Side-chain substitutions in a minibinder against a coral NF-kappa-B inhibitor-like protein

The target was nuclear factor of kappa light polypeptide protein enhancer in B-cells inhibitor-like 1, from Desmophyllum pertusum.

Its sequence, possibly a single domain of the protein, was: MPSKADEEARHIYDKKVGSFIENTPSTIRYADVPWPCDGTAEDMVAVMLSGEEEQNVIRKRIKELALFWHPDKFFLRFGDNLSSQDRELITDAVLDISKQISAFWKGNDSEMQCT

The starting design was an 87-residue minibinder: NDDDGLTGAERRRRLRRLRRNNRFLLQLAQSIIARKAGRRRFVAQLRKVERSIRALLRLVAAGGNVSRLEAMRQNIKRVMQRILDAN

The target site was a helical surface on which hydrophobic Phe75 and Leu76 lay among acidic Asp72 and Asp80 and basic Lys73 and Arg77. The binder faced it with helices 1 and 3. All structures and effects on binding described here were estimates from a computer model, and none was measured.

The first step changed leucine 25 to isoleucine in binder helix 1 and glutamine 81 to methionine in helix 3, and predicted affinity turned out higher. Residue 25 only grazed target Leu76 in either form. Gln81 had rested against that leucine, whereas Met81 also reached target Lys73 and Arg77, plausibly because a flexible, nonpolar side chain suited their hydrocarbon stems. Neither substitution was tested alone, and both entered the working design.

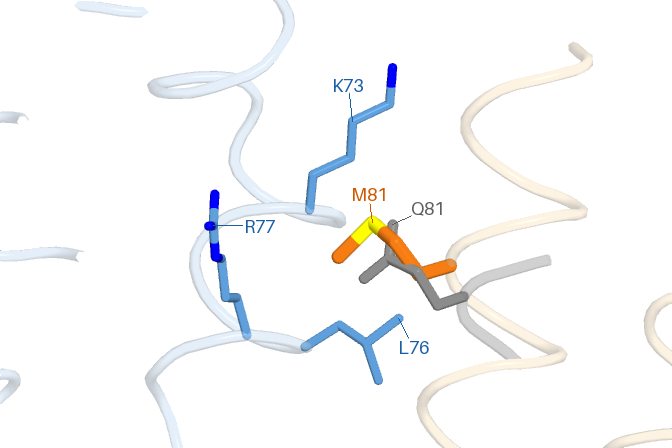
Glutamine 81 to methionine, with the old side chain gray, the new one orange, and target Lys73, Leu76 and Arg77 blue. Dashes in these pictures mark polar contacts in a single prediction; only those that persist from model to model count as bonds in the text.

Under arginine 35 to lysine, in helix 1, the modelled affinity moved downward. Both residues formed a salt bridge with target Asp72, so the contacts did not explain the loss, although arginine's broad guanidinium group can hold a carboxylate in ways that lysine cannot. Arg35 stayed.

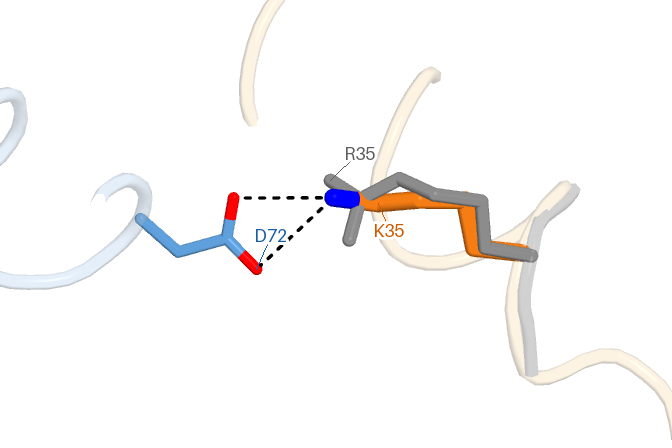
Arginine 35 to lysine, beside target Asp72.

Given aspartate 2 to serine and phenylalanine 24 to glutamine, the binder was predicted to bind more readily. Residue 2, in a loop, had no lasting contact before or after. On helix 1, Phe24 had lain against target Phe75 and Gly79, while Gln24 only brushed Gly79 and Arg87. The reduced packing offered no explanation for the gain, but suggested that the ring was dispensable. Both substitutions were carried forward.

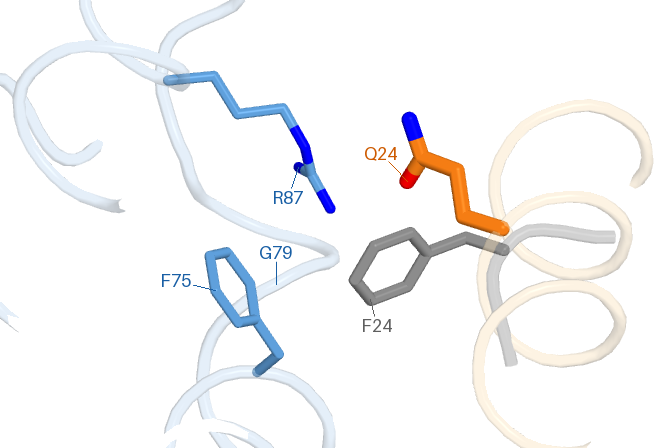
Phenylalanine 24 to glutamine, with target Phe75, Gly79 and Arg87.

After leucine 84 to alanine and aspartate 85 to glutamine, both in helix 3, computed affinity was greatly reduced. Leu84 had packed against target Asp72 and Lys73, and Asp85 had paired with the charge of that lysine. The variant could not be placed reliably on the target and was dropped. Lost bulk, lost charge or both could have been responsible.

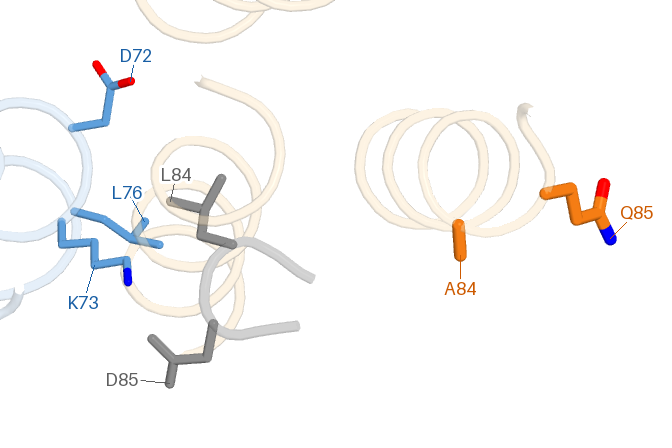
Leucine 84 to alanine and aspartate 85 to glutamine, overlaid on the earlier pose with target Asp72, Lys73 and Leu76.

With isoleucine 25 to methionine and arginine 35 to isoleucine, the modelled association seemed to deteriorate sharply. In the working design, Ile25 touched target Leu76 and Arg35 bridged to target Asp72. No dependable arrangement emerged for the variant. Isoleucine could not have kept the salt bridge, a likely cost, though the methionine may also have contributed. Neither was retained.

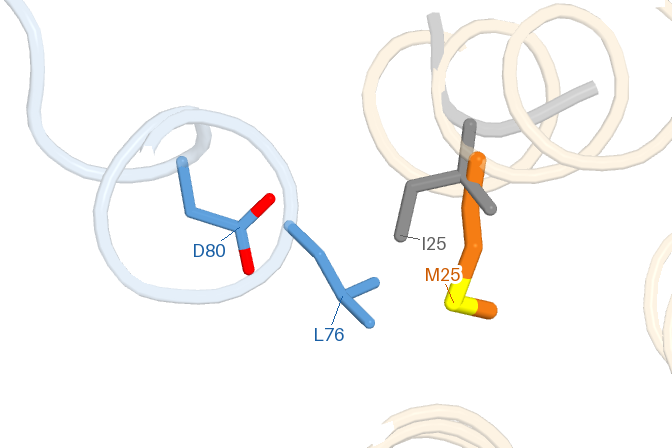
Isoleucine 25 to methionine, with target Leu76 and Asp80.

With lysine 77 to arginine and methionine 80 to tyrosine, in helix 3, predicted affinity fell steeply. Binder Lys77 had leaned on target Leu76 and formed a salt bridge with target Asp80. The arginine kept the bridge and hydrogen-bonded to the backbone of target Leu76 and Arg77, while the tyrosine, like the methionine, lay against Leu76. These contacts left the loss unexplained, and the pair was discarded.

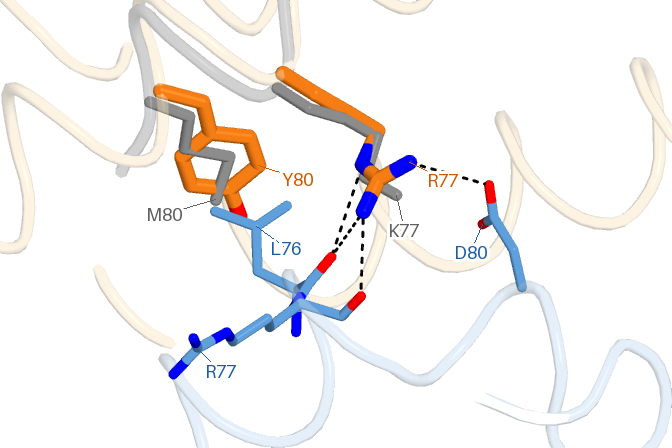
Lysine 77 to arginine and methionine 80 to tyrosine, with target Leu76, Arg77 and Asp80.

Following arginine 17 to leucine and lysine 77 to serine, expected affinity turned out lower. Arg17, in helix 1, had skimmed target Ser26, Asp80 and Asn81, and Leu17 made no persistent contact. Ser77, short and uncharged, lost the bridge to target Asp80 and scarcely reached Leu76. That seemed the likelier cause, although the step did not isolate it. The working design was unchanged.

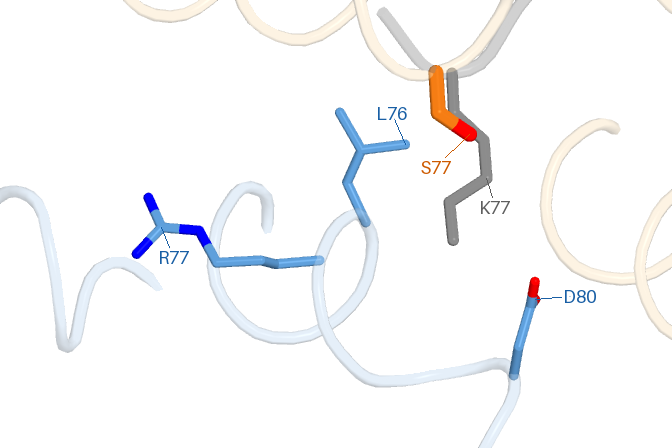
Lysine 77 to serine, with target Leu76, Arg77 and Asp80.

Under leucine 28 to tyrosine and methionine 81 to isoleucine, computed affinity moved far downward. From helix 1, Leu28 had sat against target Asp72 and Leu76, while Met81 had spanned target Lys73, Leu76 and Arg77. The variant had no trustworthy binding geometry and was set aside. The tyrosine may have crowded the interface, or the branched isoleucine may have lacked methionine's reach.

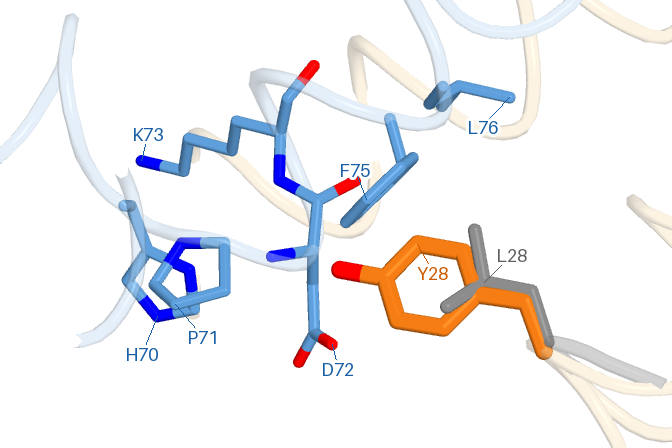
Leucine 28 to tyrosine, overlaid on the earlier pose with target residues including Asp72, Phe75 and Leu76.

Carrying asparagine 21 to leucine and leucine 84 to lysine, the binder was predicted to bind much less readily. Asn21, in helix 1, had rested on target Asp80, and Leu84 on target Asp72 and Lys73. The new contacts were uncertain, but a nonpolar group beside Asp80 or a positive charge beside Lys73 could have been unfavorable. Both substitutions were rejected.

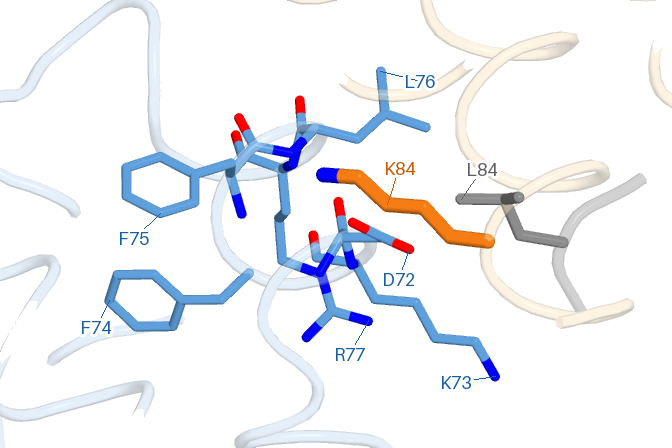
Leucine 84 to lysine, overlaid on the earlier pose with target residues Asp72 through Arg77.

After arginine 17 to serine and aspartate 85 to serine, modelled affinity was severely reduced, and the pair was not kept. No convincing complex was obtained. Because Arg17 had made only glancing contacts, removal of the salt bridge between Asp85 and target Lys73 was the more plausible cause, though an unproven one.

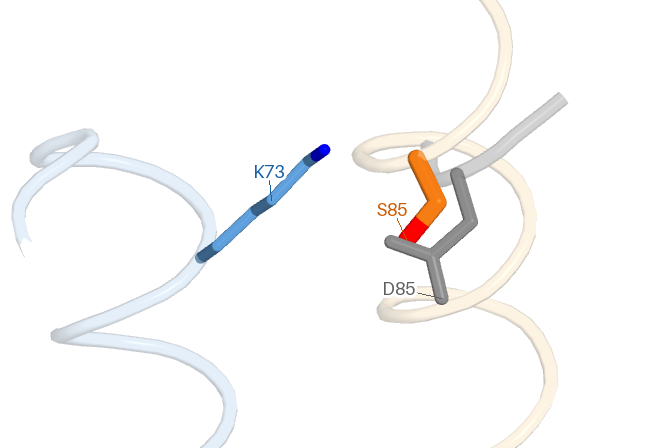
Aspartate 85 to serine, overlaid on the earlier pose with target Lys73.

With asparagine 21 to histidine and leucine 84 to threonine, the predicted association seemed to deteriorate greatly. The binder's position became uncertain. Histidine might have fitted poorly against target Asp80, and the smaller, more polar threonine might have covered target Asp72 and Lys73 less well. These positions had again changed together, so their effects could not be separated. Asn21 and Leu84 remained.

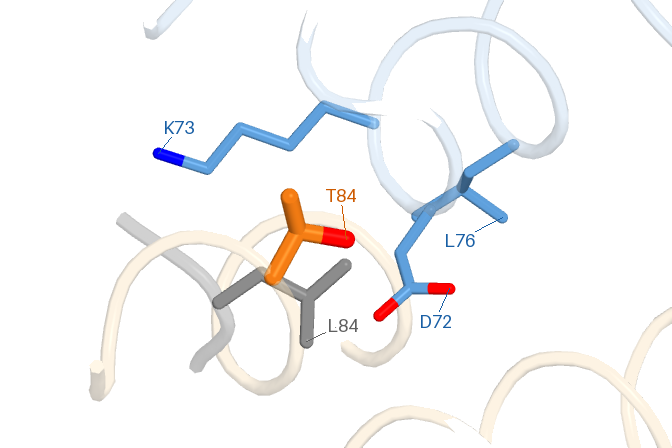
Leucine 84 to threonine, overlaid on the earlier pose with target Asp72, Lys73 and Leu76.

With glycine 63 to glutamate, computed affinity fell sharply. Gly63 lay in a binder loop without sustained target contact, yet the variant found no reliable placement. Contacts could not account for this. Glycine tolerates backbone angles that other residues resist, so the loop may have needed it to position the helices. The glycine was kept.

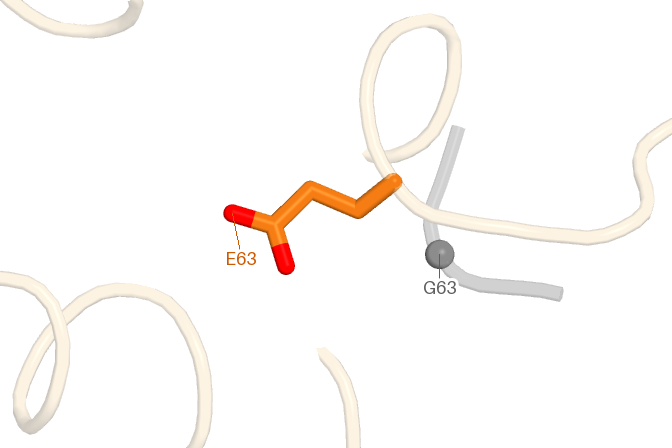
Glycine 63 to glutamate, overlaid on the earlier pose, with no target residue near enough to draw.

Following arginine 73 to histidine, in helix 3, predicted affinity turned out higher. A salt bridge to target Asp80 became a hydrogen bond, and binder Lys77 gained packing against that aspartate while keeping its own bridge. The compact histidine perhaps left the lysine more room to settle. This substitution was made alone, so the gain belonged to it, and it joined the working design.

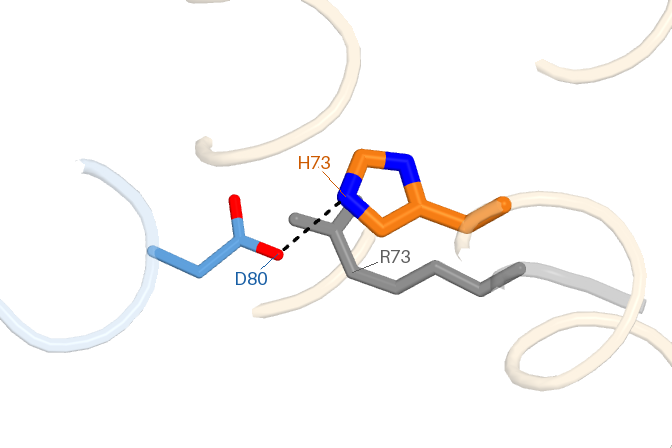
Arginine 73 to histidine, beside target Asp80.

Under lysine 77 to glutamate and aspartate 85 to glutamate, expected affinity moved steeply downward. The variant gave no credible bound arrangement and was dropped. Reversing the charge at binder position 77 presumably turned attraction to target Asp80 into repulsion. Glu85 preserved the charge that had paired with target Lys73, but the effect of its extra length remained unknown.

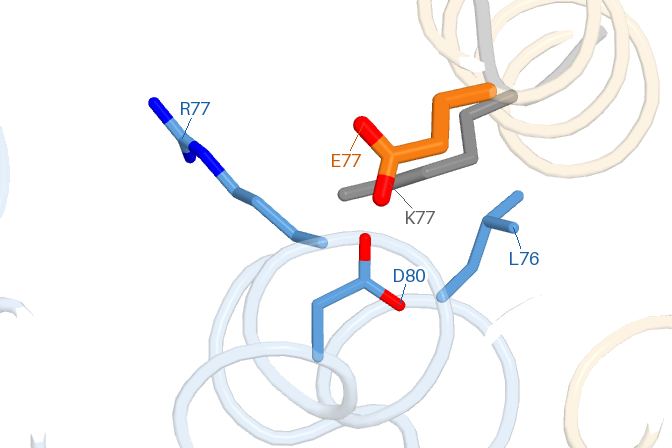
Lysine 77 to glutamate, overlaid on the earlier pose with target Leu76, Arg77 and Asp80.

Given isoleucine 32 to tyrosine, in helix 1, and methionine 81 to aspartate, the binder was modelled as binding far less readily. Tyr32 kept isoleucine's packing against target Asp72 and added a hydrogen bond. Asp81 still touched target Leu76, but replaced packing against target Lys73 and Arg77 with salt bridges. Elsewhere in the binder, Asn21 traded packing for a hydrogen bond to target Asp80, and Gln24 and Ile25 settled against target Phe75 and Leu76, respectively. However, Leu28 lost target Leu76, and Arg35 lost its bridge to Asp72. The new contacts apparently did not repay these losses, and neither substitution was adopted.

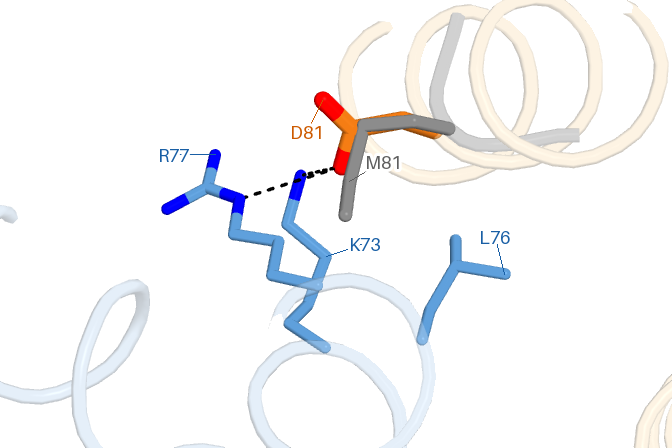
Methionine 81 to aspartate, with target Lys73, Leu76 and Arg77.

With lysine 77 to valine and methionine 80 to leucine, predicted affinity fell a long way. Both positions still met target Leu76, but valine gave up lysine's packing and salt bridge with target Asp80. A new hydrogen bond from binder Gln74 to that aspartate apparently did not compensate, and the leucine may have added to the loss. The working design stood.

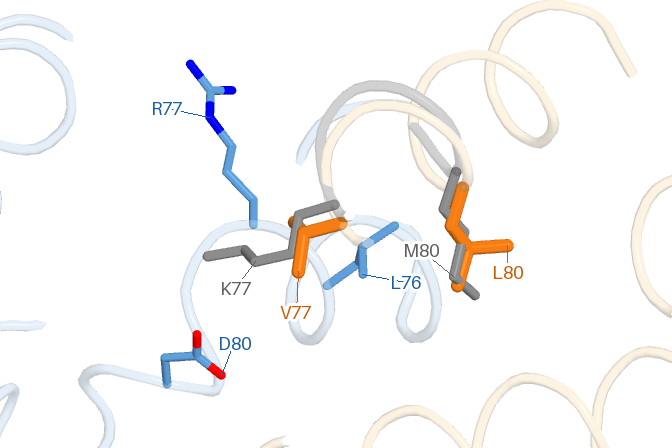
Lysine 77 to valine and methionine 80 to leucine, with target Leu76, Arg77 and Asp80.

The best design thus combined aspartate 2 to serine, phenylalanine 24 to glutamine, leucine 25 to isoleucine, arginine 73 to histidine and glutamine 81 to methionine. It was predicted to bind far better than the starting design, through a confidently modelled interface.

Its sequence was: NSDDGLTGAERRRRLRRLRRNNRQILQLAQSIIARKAGRRRFVAQLRKVERSIRALLRLVAAGGNVSRLEAMHQNIKRVMMRILDAN

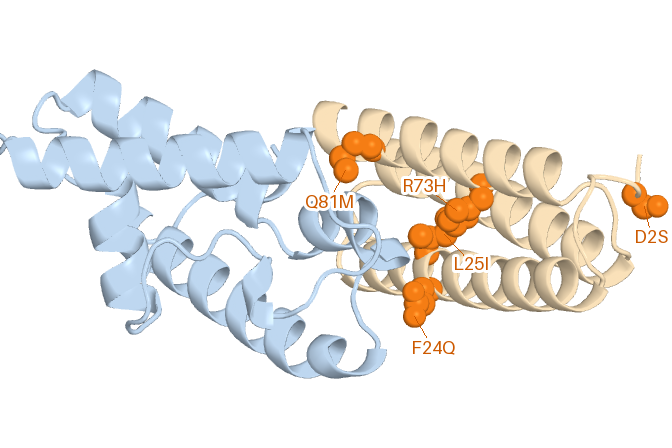
The whole final complex, with the target pale blue, the binder pale orange and the side chains that differ from the start as orange spheres.

Overall, the predictions favored aliphatic side chains over target Leu76 and the neighboring Asp72, Lys73 and Arg77, supplied by binder Leu28, Ile32, Met80, Met81 and Leu84. Around these they favored matched charges: binder Arg35 for target Asp72, Lys77 for target Asp80, and Asp85 for target Lys73. Compact polar residues, binder Asn21 and His73, completed the surroundings of Asp80.

Single substitutions supported arginine over lysine at binder position 35, histidine over arginine at 73, and glycine over glutamate in the loop at 63. The paired steps argued, less specifically, against tyrosines at 28, 32 and 80, small or polar residues at 84, and replacing Asn21, Lys77, Met81 or Asp85. Extra hydrogen bonds and salt bridges were not enough to improve predicted binding when established contacts were lost along the way.